# Fitting a nanobody to the amidohydrolase PncC

How can a binder cover oily side chains without stranding the charges beside them? That is the problem at this site on the nicotinamide-nucleotide amidohydrolase PncC from Eubacteriales, where leucines and isoleucines lie among lysines and polar groups that are costly to bury unpaired. All structures and binding effects here are computed, with each verdict resting on a modelled interface rather than a measurement.

Target: MITLTDIDVIKLLRKNNLNADTLQENVVAKLREKGVRLATAESCTGGLLSERITAVSGASDVFDFGVCTYANEMKHKVLGVSNETLSVLGAVSAETAMQMAEGARKISGADLAVSTTGIAGPTGGTPEKPIGLVFCGISTKDKSYAVKLMLGGSINKTNSRSYIRKLTSDAVFLTILSILQ

Starting nanobody: QVQLVESGGGLVQAGGSLKVSCAASGRTSSLKSMAWFRQAPGKEREFVSGIIDGEFILYADSVKGRFTISRDNTKNTVSLQMDSLKPEDTAVYYCAAGNKDLFIITDPHRNLYWGQGTQVTVSS

Structure prediction before any mutation:
């Protein structure tokens, strides 16, 4: 598993000449080019992935399903995240993120599913799971895995919750573009 | 068109250090990434570390803080300094390269060129 920081996300956008504000357009275009259908399972992003994807004309060709399972009970009930995973590892964990993505892919029949679970703040962090910790789950027919995000590098800035949620969506979209290369 | 040759493998005791190097030759200007993978017996090949455009560096979490990737443009080589070695680090270490510029280099199936591998053995 690899870990990306907020600095890493910004650097990857710059080096690839990608505009964070229109990144969803690159994602939809690449999904169409490759004939890949996407599903989303969101917690800390609250629907932001689905919103950004559906804001692009032609998104219905590549996107059938997104869900926001904000409570643990809904992660279990809707996406099939095991109660053992939630109790032992917690909602903010690589295993929860992977099971969320697997659940969304199975429900939707999508080729690719992505998930978000994390701590956007300003409260809810611990030393072990600090504010800005987010897991992005990925599921395809061949494998499921996670990318760890540590986005708290600017936590002392105004609007840190919005900053973390937005950079999470940018990181997820970069991950999708990486997969589809 | 591009050939990769690993060197520097060997036997080392746990807690020791080793450096592996990968020399690239041929049409190296088309490469955007170089990476190290490893494969232990009975395991799948896994990502260890990589460098994109000569400057953006990634580590697998299992090696972060212990391994350091570096590039020597003069010799067209990428090296992996492996410190605080554990028996779990025992594997064949492969150099890989490709033309991808996002972190897809972590997927072994997305790399274009592979070296022959060099054995690293960490004894207890």
């Amino acid at each position: 598993m690899i870990t990306l920081t907020d600095i890493d996300v910004i650097k990857l956008l710059r080096k690839n000449n990608l505009n964070a504000d229109t990144l969803q357009e690159n994602v939809v275009a690449k999904l169409r080019e490759k004939g890949v259908r996407l599903a989303t399972a969101e917690s800390c992003t609250g629907g932001l992935l689905s919103e950004r994807i559906t804001a692009v004309s032609g998104a219905s060709d590549v996107f059938d399903f997104g869900v926001c399972t904000y409570a643990n009970e809904m992660k279990h009930k809707v996406l099939g995240v095991s109660n053992e995973t939630l109790s032992v590892l917690g909602a903010v964990s690589a295993e929860t993120a992977m099971q969320m993505a697997e659940g969304a892919r199975k429900i939707s029949g999508a080729d690719l599913a992505v998930s978000t679970t994390g701590i956007a703040g300003p409260t809810g962090g611990t030393p072990e799971k600090p504010i800005g910790l987010v897991f992005c789950g990925i599921s395809t027919k061949d494998k499921s895995y996670a990318v760890k995000l540590m986005l708290g590098g600017s936590i002392n800035k105004t609007n840190s919750r919005s900053y973390i949620r937005k950079l999470t969506s940018d990181a997820v979209f970069l991950t999708i573009l990486s997969i589809l290369q | 068109q591009v050939q990769l040759v690993e060197s520097g493998g060997g036997l080392v005791q746990a807690g020791g250090s080793l450096k592996v190097s990968c020399a690239a030759s041929g049409r190296t200007s088309s490469l955007k990434s170089m990476a190290w993978f490893r494969q232990a017996p009975g395991k799948e090949r896994e990502f260890v570390s990589g460098i994109i455009d000569g400057e953006f560096i990634l580590y697998a979490d299992s090696v972060k803080g212990r391994f350091t990737i570096s590039r020597d443009n003069t010799k067209n080589t990428v090296s992996l300094q492996m410190d605080s070695l554990k028996p779990e680090d025992t594997a064949v270490y492969y150099c890989a390269a490709g033309n991808k510029d996002l972190f897809i280099i972590t997927d072994p199936h997305r790399n274009l060129y592979w070296g022959q591998g060099t054995q690293v053995t960490v004894s207890s």

Numbering is sequential along each chain, not by an antibody scheme. Initially, the binder's CDR2 loop meets a target helix running through Asp8 to Lys15, while CDR3 reaches both ends of the target chain. Each candidate alters the current lead, which begins as the starting nanobody, and all substitutions are in the binder.

## Glu55→Asp / Asp101→Ala / Ile105→Met

What follows from shortening a CDR2 acid while changing two CDR3 residues?

Prediction: The candidate is a better predicted binder and becomes the lead. Glu55 only grazes target Lys11 and Lys15, whereas Asp55 forms a salt bridge with Lys15. Position 101 moves its backbone hydrogen bond from target Gln181 to Asn16, and Met105 brushes target Lys143 where isoleucine had no stable partner. The charge pair plausibly helps, but no substitution is isolated.

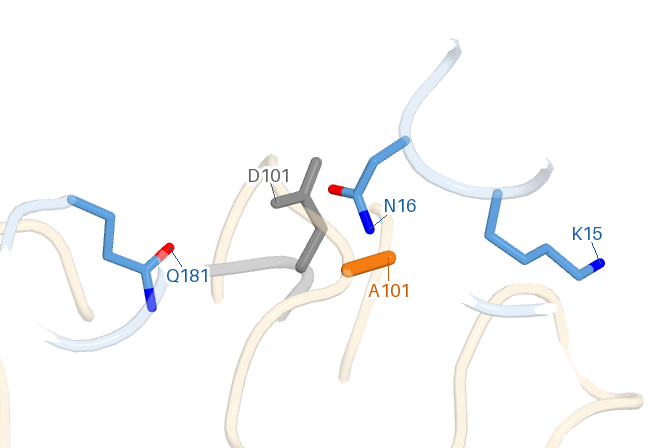
Asp101→Ala, with the old side chain in gray, the new one in orange, and target Lys15, Asn16 and Gln181 in blue. Dashes in these pictures mark polar contacts in a single prediction; the text goes by what most predictions agree on, which may be fewer bonds.

## Lys32→Arg / Phe103→Ile

How does arginine in CDR1 combine with a smaller hydrophobe in CDR3?

Prediction: The calculation rates it about level with the lead, so neither substitution is kept. Arg32 preserves lysine's hydrogen bond to the backbone of target Lys15. Position 103 trades a faint contact with target Ser178 for packing against Ile2 and Leu4, but binder Ile104 leaves target Val147. Gains and losses may cancel.

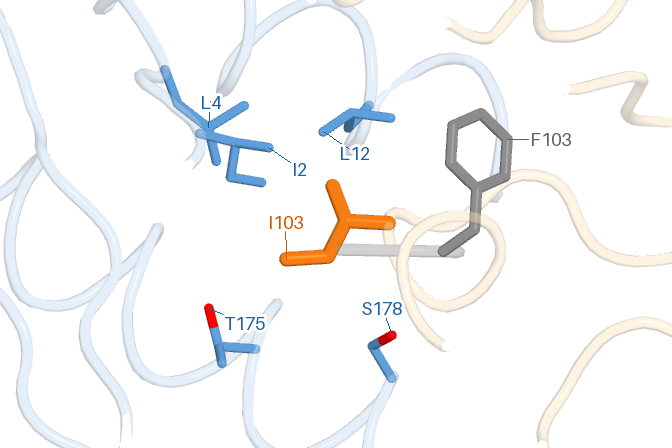
Phe103→Ile beside target Ile2, Leu4, Leu12 and Ser178.

## Asp55→Trp / Asn111→His

What happens when rings replace two small polar side chains?

Prediction: This candidate scores far below the lead and is dropped. Trp55 lies against target Lys11 and Lys15 but cannot form a salt bridge, and binder Asp53 loses its own bridge to Lys15. His111 gives up asparagine's faint contacts with target Lys34 and Gln181. Covering a lysine is probably a poor exchange for pairing its charge.

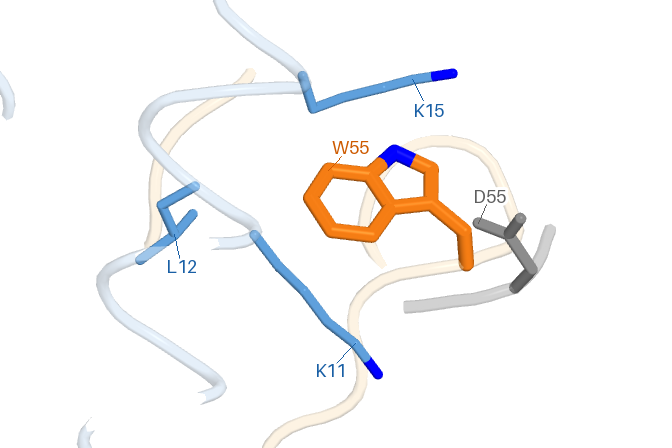
Asp55→Trp near target Lys11, Leu12 and Lys15.

## Leu102→Ser / Phe103→Ile / Ile104→Leu

How does rewriting three consecutive hydrophobic CDR3 residues turn out?

Prediction: It ranks worse, and the lead stands. Ser102, like the leucine here, only skims target Gln181, also grazing Ser178, while Ile103 again reaches target Ile2 and Leu4. Leu104 rests against target Ser178 but lacks isoleucine's Val147 contact and backbone hydrogen bond to Ser178. Since Ile103 appeared in a neutral candidate, suspicion falls on its neighbors.

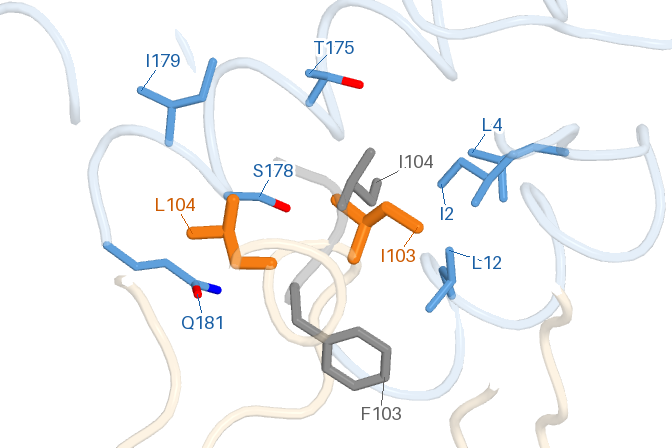
Ile104→Leu and Phe103→Ile among target Ile2, Leu4, Ser178 and Ile179.

## Ile104→Val / Asn111→Asp

What is the effect of trimming one carbon and adding an acid in CDR3?

Prediction: The pair is disfavored by the calculation and set aside. Val104 touches target Ser178 but, like Leu104, loses that backbone bond and the Val147 contact. Asp111 finds no lasting partner in place of asparagine's light contacts. Isoleucine's length and branching may both matter, although position 104 never changes alone.

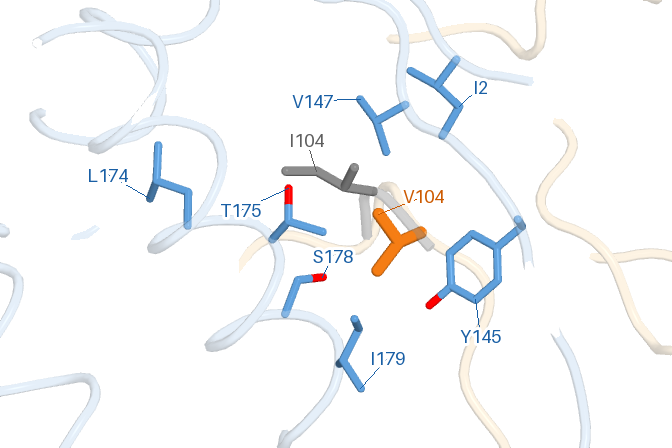
Ile104→Val near target Val147, Ser178 and Ile179.

## Phe56→Leu / His109→Ser

How do smaller side chains fare in place of a ring in each of CDR2 and CDR3?

Prediction: They are predicted to weaken binding sharply and are discarded. Phe56 spans target Asp8, Lys11 and Leu12, whereas Leu56 misses Lys11. Neither residue at 109 holds a target contact here. The likelier cause is the loss of a flat ring that can cover both leucine and lysine's hydrocarbon stem.

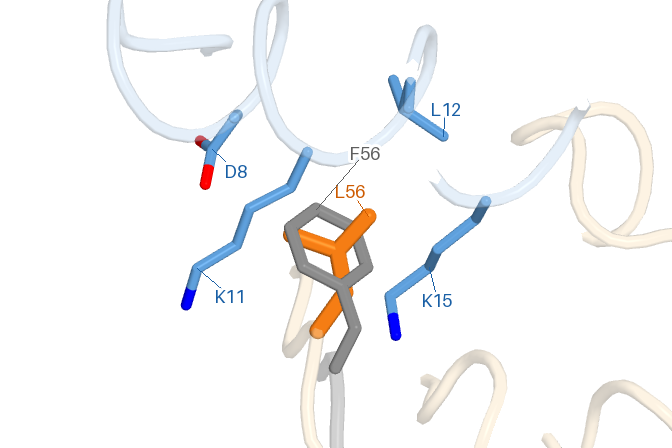
Phe56→Leu against target Asp8, Lys11, Leu12 and Lys15.

## Tyr59→Trp / Thr106→Val

What comes of enlarging a CDR2 ring and replacing a CDR3 hydroxyl with a methyl?

Prediction: The result is a poorer predicted binder, leaving the lead unchanged. Trp59 grazes target Met1 and Thr3 as well as the Ile2 that tyrosine skims. Val106 settles against target Tyr145, where threonine merely brushed Lys143. These contacts do not explain the decline.

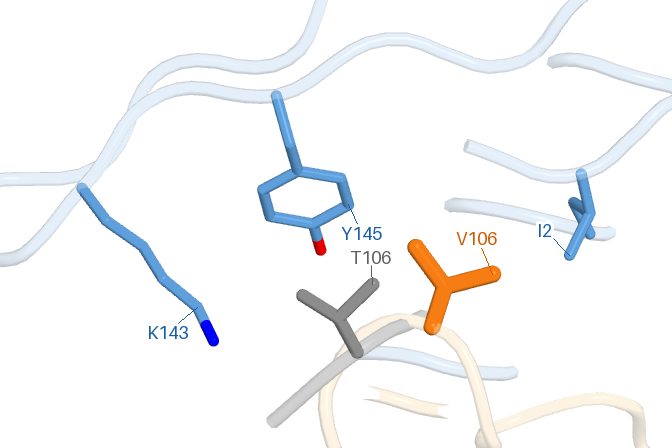
Thr106→Val near target Ile2, Lys143 and Tyr145.

## Phe103→Ile / Thr106→Asp

How does isoleucine at 103 fare alongside an acid at 106?

Prediction: This combination ranks better, and both substitutions enter the lead. In place of phenylalanine's faint contact with target Ser178, Ile103 nestles against Leu4 and Leu12 and makes a backbone hydrogen bond to Gln181. Asp106 has no stable contact, though threonine's light touch on target Lys143 suggests a positive charge nearby. Ile103 brought no net gain with earlier partners, so the benefit may depend on the pairing.

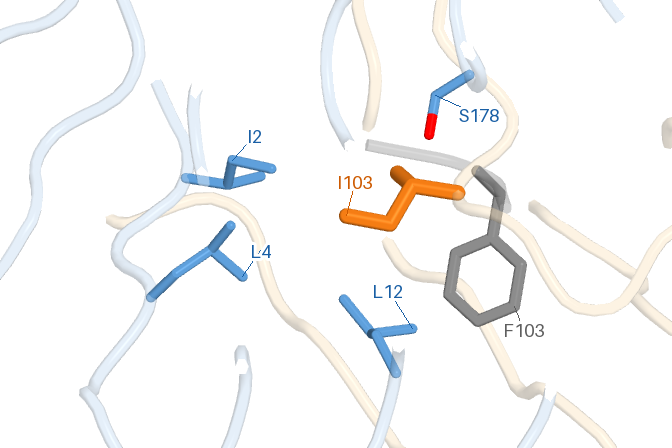
Phe103→Ile with target Ile2, Leu4, Leu12 and Ser178.

## Ala101→Ser / His109→Ser

What do serines at these two CDR3 positions do?

Prediction: The candidate ranks much worse and is not kept. Ala101 sits against target Lys15 and hydrogen-bonds through its backbone to Asn16, but serine only grazes them. His109 now contacts target Leu180 and bonds to the Ile179 backbone, and Ser109 does neither. Binder Ile103 also leaves target Leu4 and Leu12, suggesting a wider disturbance of the loop.

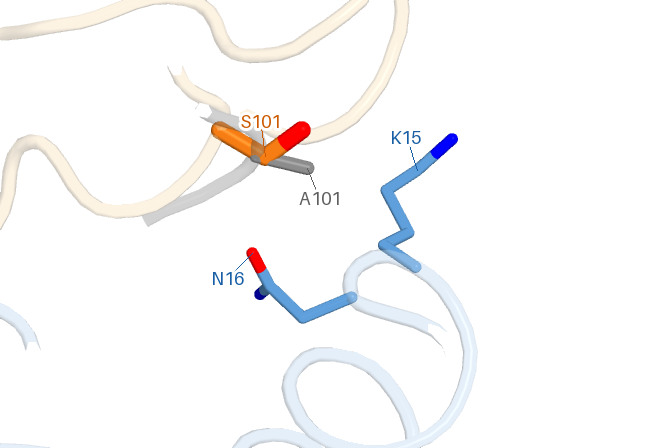
Ala101→Ser beside target Lys15 and Asn16.

## Phe56→Val / Ile103→Tyr / Asp106→Asn

What if the aromatic ring moves from 56 to 103 and an acid becomes an amide?

Prediction: The calculation strongly disfavors this set, so the lead remains. Val56 keeps target Lys11 and Leu12 but misses Asp8 and Lys15. Tyr103 retains target Leu4, losing Leu12 and the Gln181 bond. Asn106 gains contact and a backbone hydrogen bond with target Lys143. The whole binder shifts, making blame hard to assign.

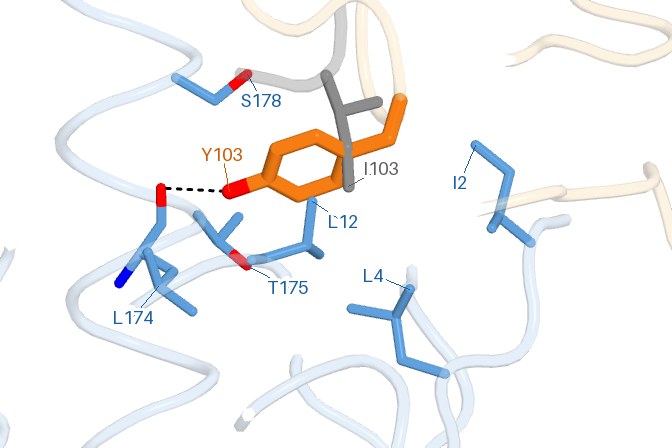
Ile103→Tyr among target Ile2, Leu4, Leu12 and Ser178.

## Leu58→Val / Leu102→Ile

How does the interface respond when two leucines become β-branched residues?

Prediction: A large weakening of binding is predicted, and both leucines stay. Val58 holds target Ile2 but loses Leu4. Ile102 keeps target Asn16 and Ser178 while losing Leu177 and Gln181. Branching close to the backbone probably sacrifices reach or fit.

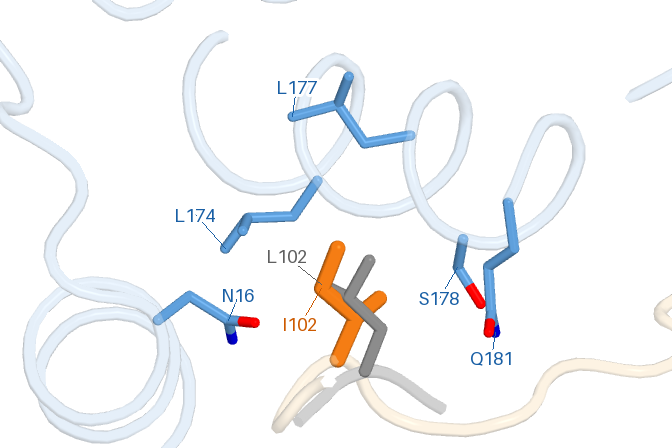
Leu102→Ile near target Asn16, Leu177, Ser178 and Gln181.

## Tyr59→Leu / Leu112→Val

What results from shrinking one side chain in CDR2 and another in CDR3?

Prediction: This design falls far below the lead in the calculation and is dropped. Leu59 skims target Ile2 just as tyrosine does, while Val112 only brushes the target Gln181 that leucine leans against. Binder Ile103 loses target Leu4 and Leu12, so the cost may be largely indirect.

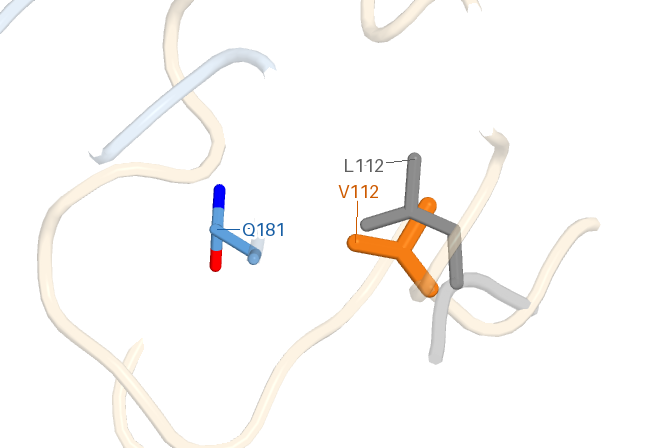
Leu112→Val beside target Gln181.

## Lys32→Arg / Asp107→Gln

How does arginine in CDR1 fare with a longer, neutral residue at 107?

Prediction: The pair is predicted to strengthen binding and is carried forward. Neither old residue has a lasting contact in the current lead. Arg32 hydrogen-bonds to the backbone of target Lys15. Gln107 hydrogen-bonds to target Thr140 and Tyr145 and lies against Tyr145 and Ile179. Its uncharged amide likely suits this partly oily surface, though Arg32 may contribute.

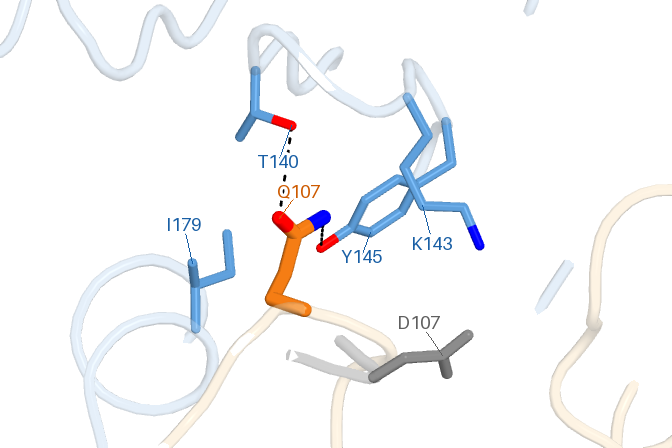
Asp107→Gln, with the old binder overlaid on the new pose, near target Thr140, Lys143, Tyr145 and Ile179.

## Phe56→Val / Ala101→Thr / His109→Gly

What happens when two rings go and position 101 grows?

Prediction: The candidate is a much poorer predicted binder and is discarded. Val56 again misses target Asp8 and Lys15. Thr101 hydrogen-bonds to target Asn16 but loses alanine's contact with Lys15, and Gly109 abandons target Leu180. Each position has figured in earlier declines, so the cost may be shared.

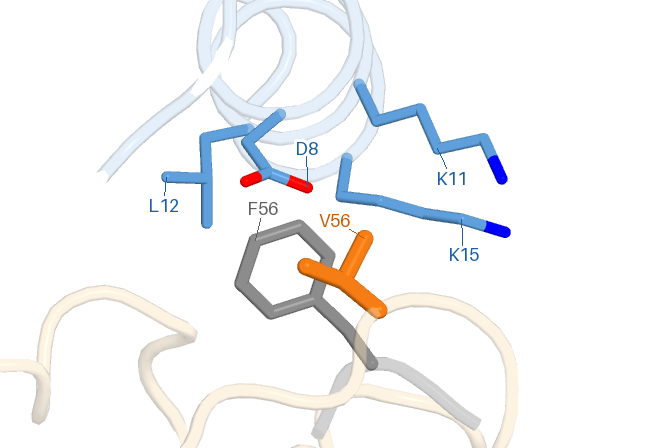
Phe56→Val facing target Asp8, Lys11, Leu12 and Lys15.

## Asp55→Glu / Phe56→Asp

How do adjacent acids fare opposite the target's lysines?

Prediction: They rank far worse, and the lead is retained. Asp56 forms salt bridges with target Lys11 and Lys15 but gives up the ring's packing, including against Leu12. Glu55 only grazes Lys15, losing aspartate's bridge. New charge pairs apparently cannot repay these losses.

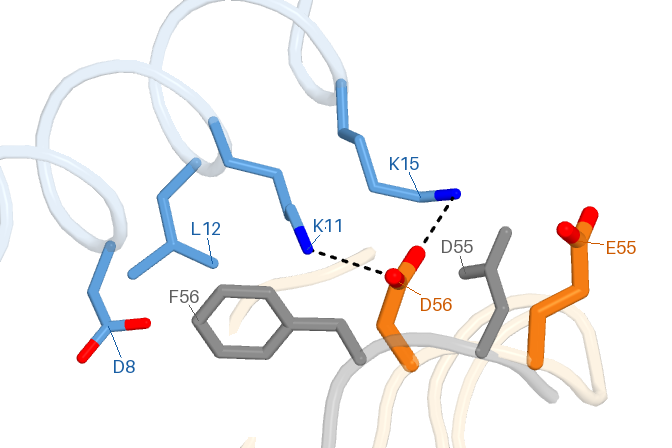
Phe56→Asp and Asp55→Glu opposite target Asp8, Lys11, Leu12 and Lys15.

## What the target asks of a binder

The best design carries Lys32→Arg / Glu55→Asp / Asp101→Ala / Phe103→Ile / Ile105→Met / Thr106→Asp / Asp107→Gln. It ranks far better than the start, with a confidently predicted interface.

Final nanobody: QVQLVESGGGLVQAGGSLKVSCAASGRTSSLRSMAWFRQAPGKEREFVSGIIDGDFILYADSVKGRFTISRDNTKNTVSLQMDSLKPEDTAVYYCAAGNKALIIMDQPHRNLYWGQGTQVTVSS

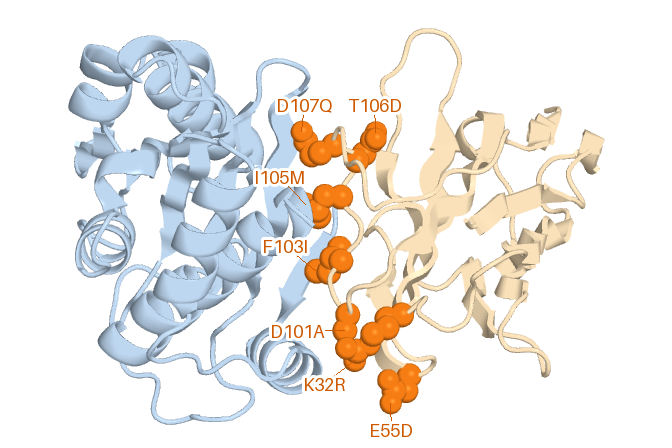
The final complex, with the target pale blue, the binder pale orange, and side chains that differ from the start as orange spheres.

Because substitutions always come in groups, each preference is an inference. Around target Lys15, the predictions favor short acids at binder positions 53 and 55, a backbone hydrogen bond from Arg32, and a small, nonpolar Ala101. Beside these, they favor the ring of Phe56 across the target helix.

Hydrophobic shape matters too: binder Leu58 and Ile103 cover target Leu4, Ile103 also reaches Ile2 and Leu12, and Leu102 spans Asn16 and Leu177. Binder Met105, His109 and Leu112 cover the target's C-terminal stretch. At the target strands, the favored design pairs its Asp106 with Lys143 and its neutral Gln107 with Thr140 and Tyr145.

The predictions argue against shrinking or charging binder Phe56, trading Asp55 for bulk, adding a hydroxyl at 101, removing His109, or assuming that leucine, isoleucine and valine are interchangeable at 58, 102, 104 and 112.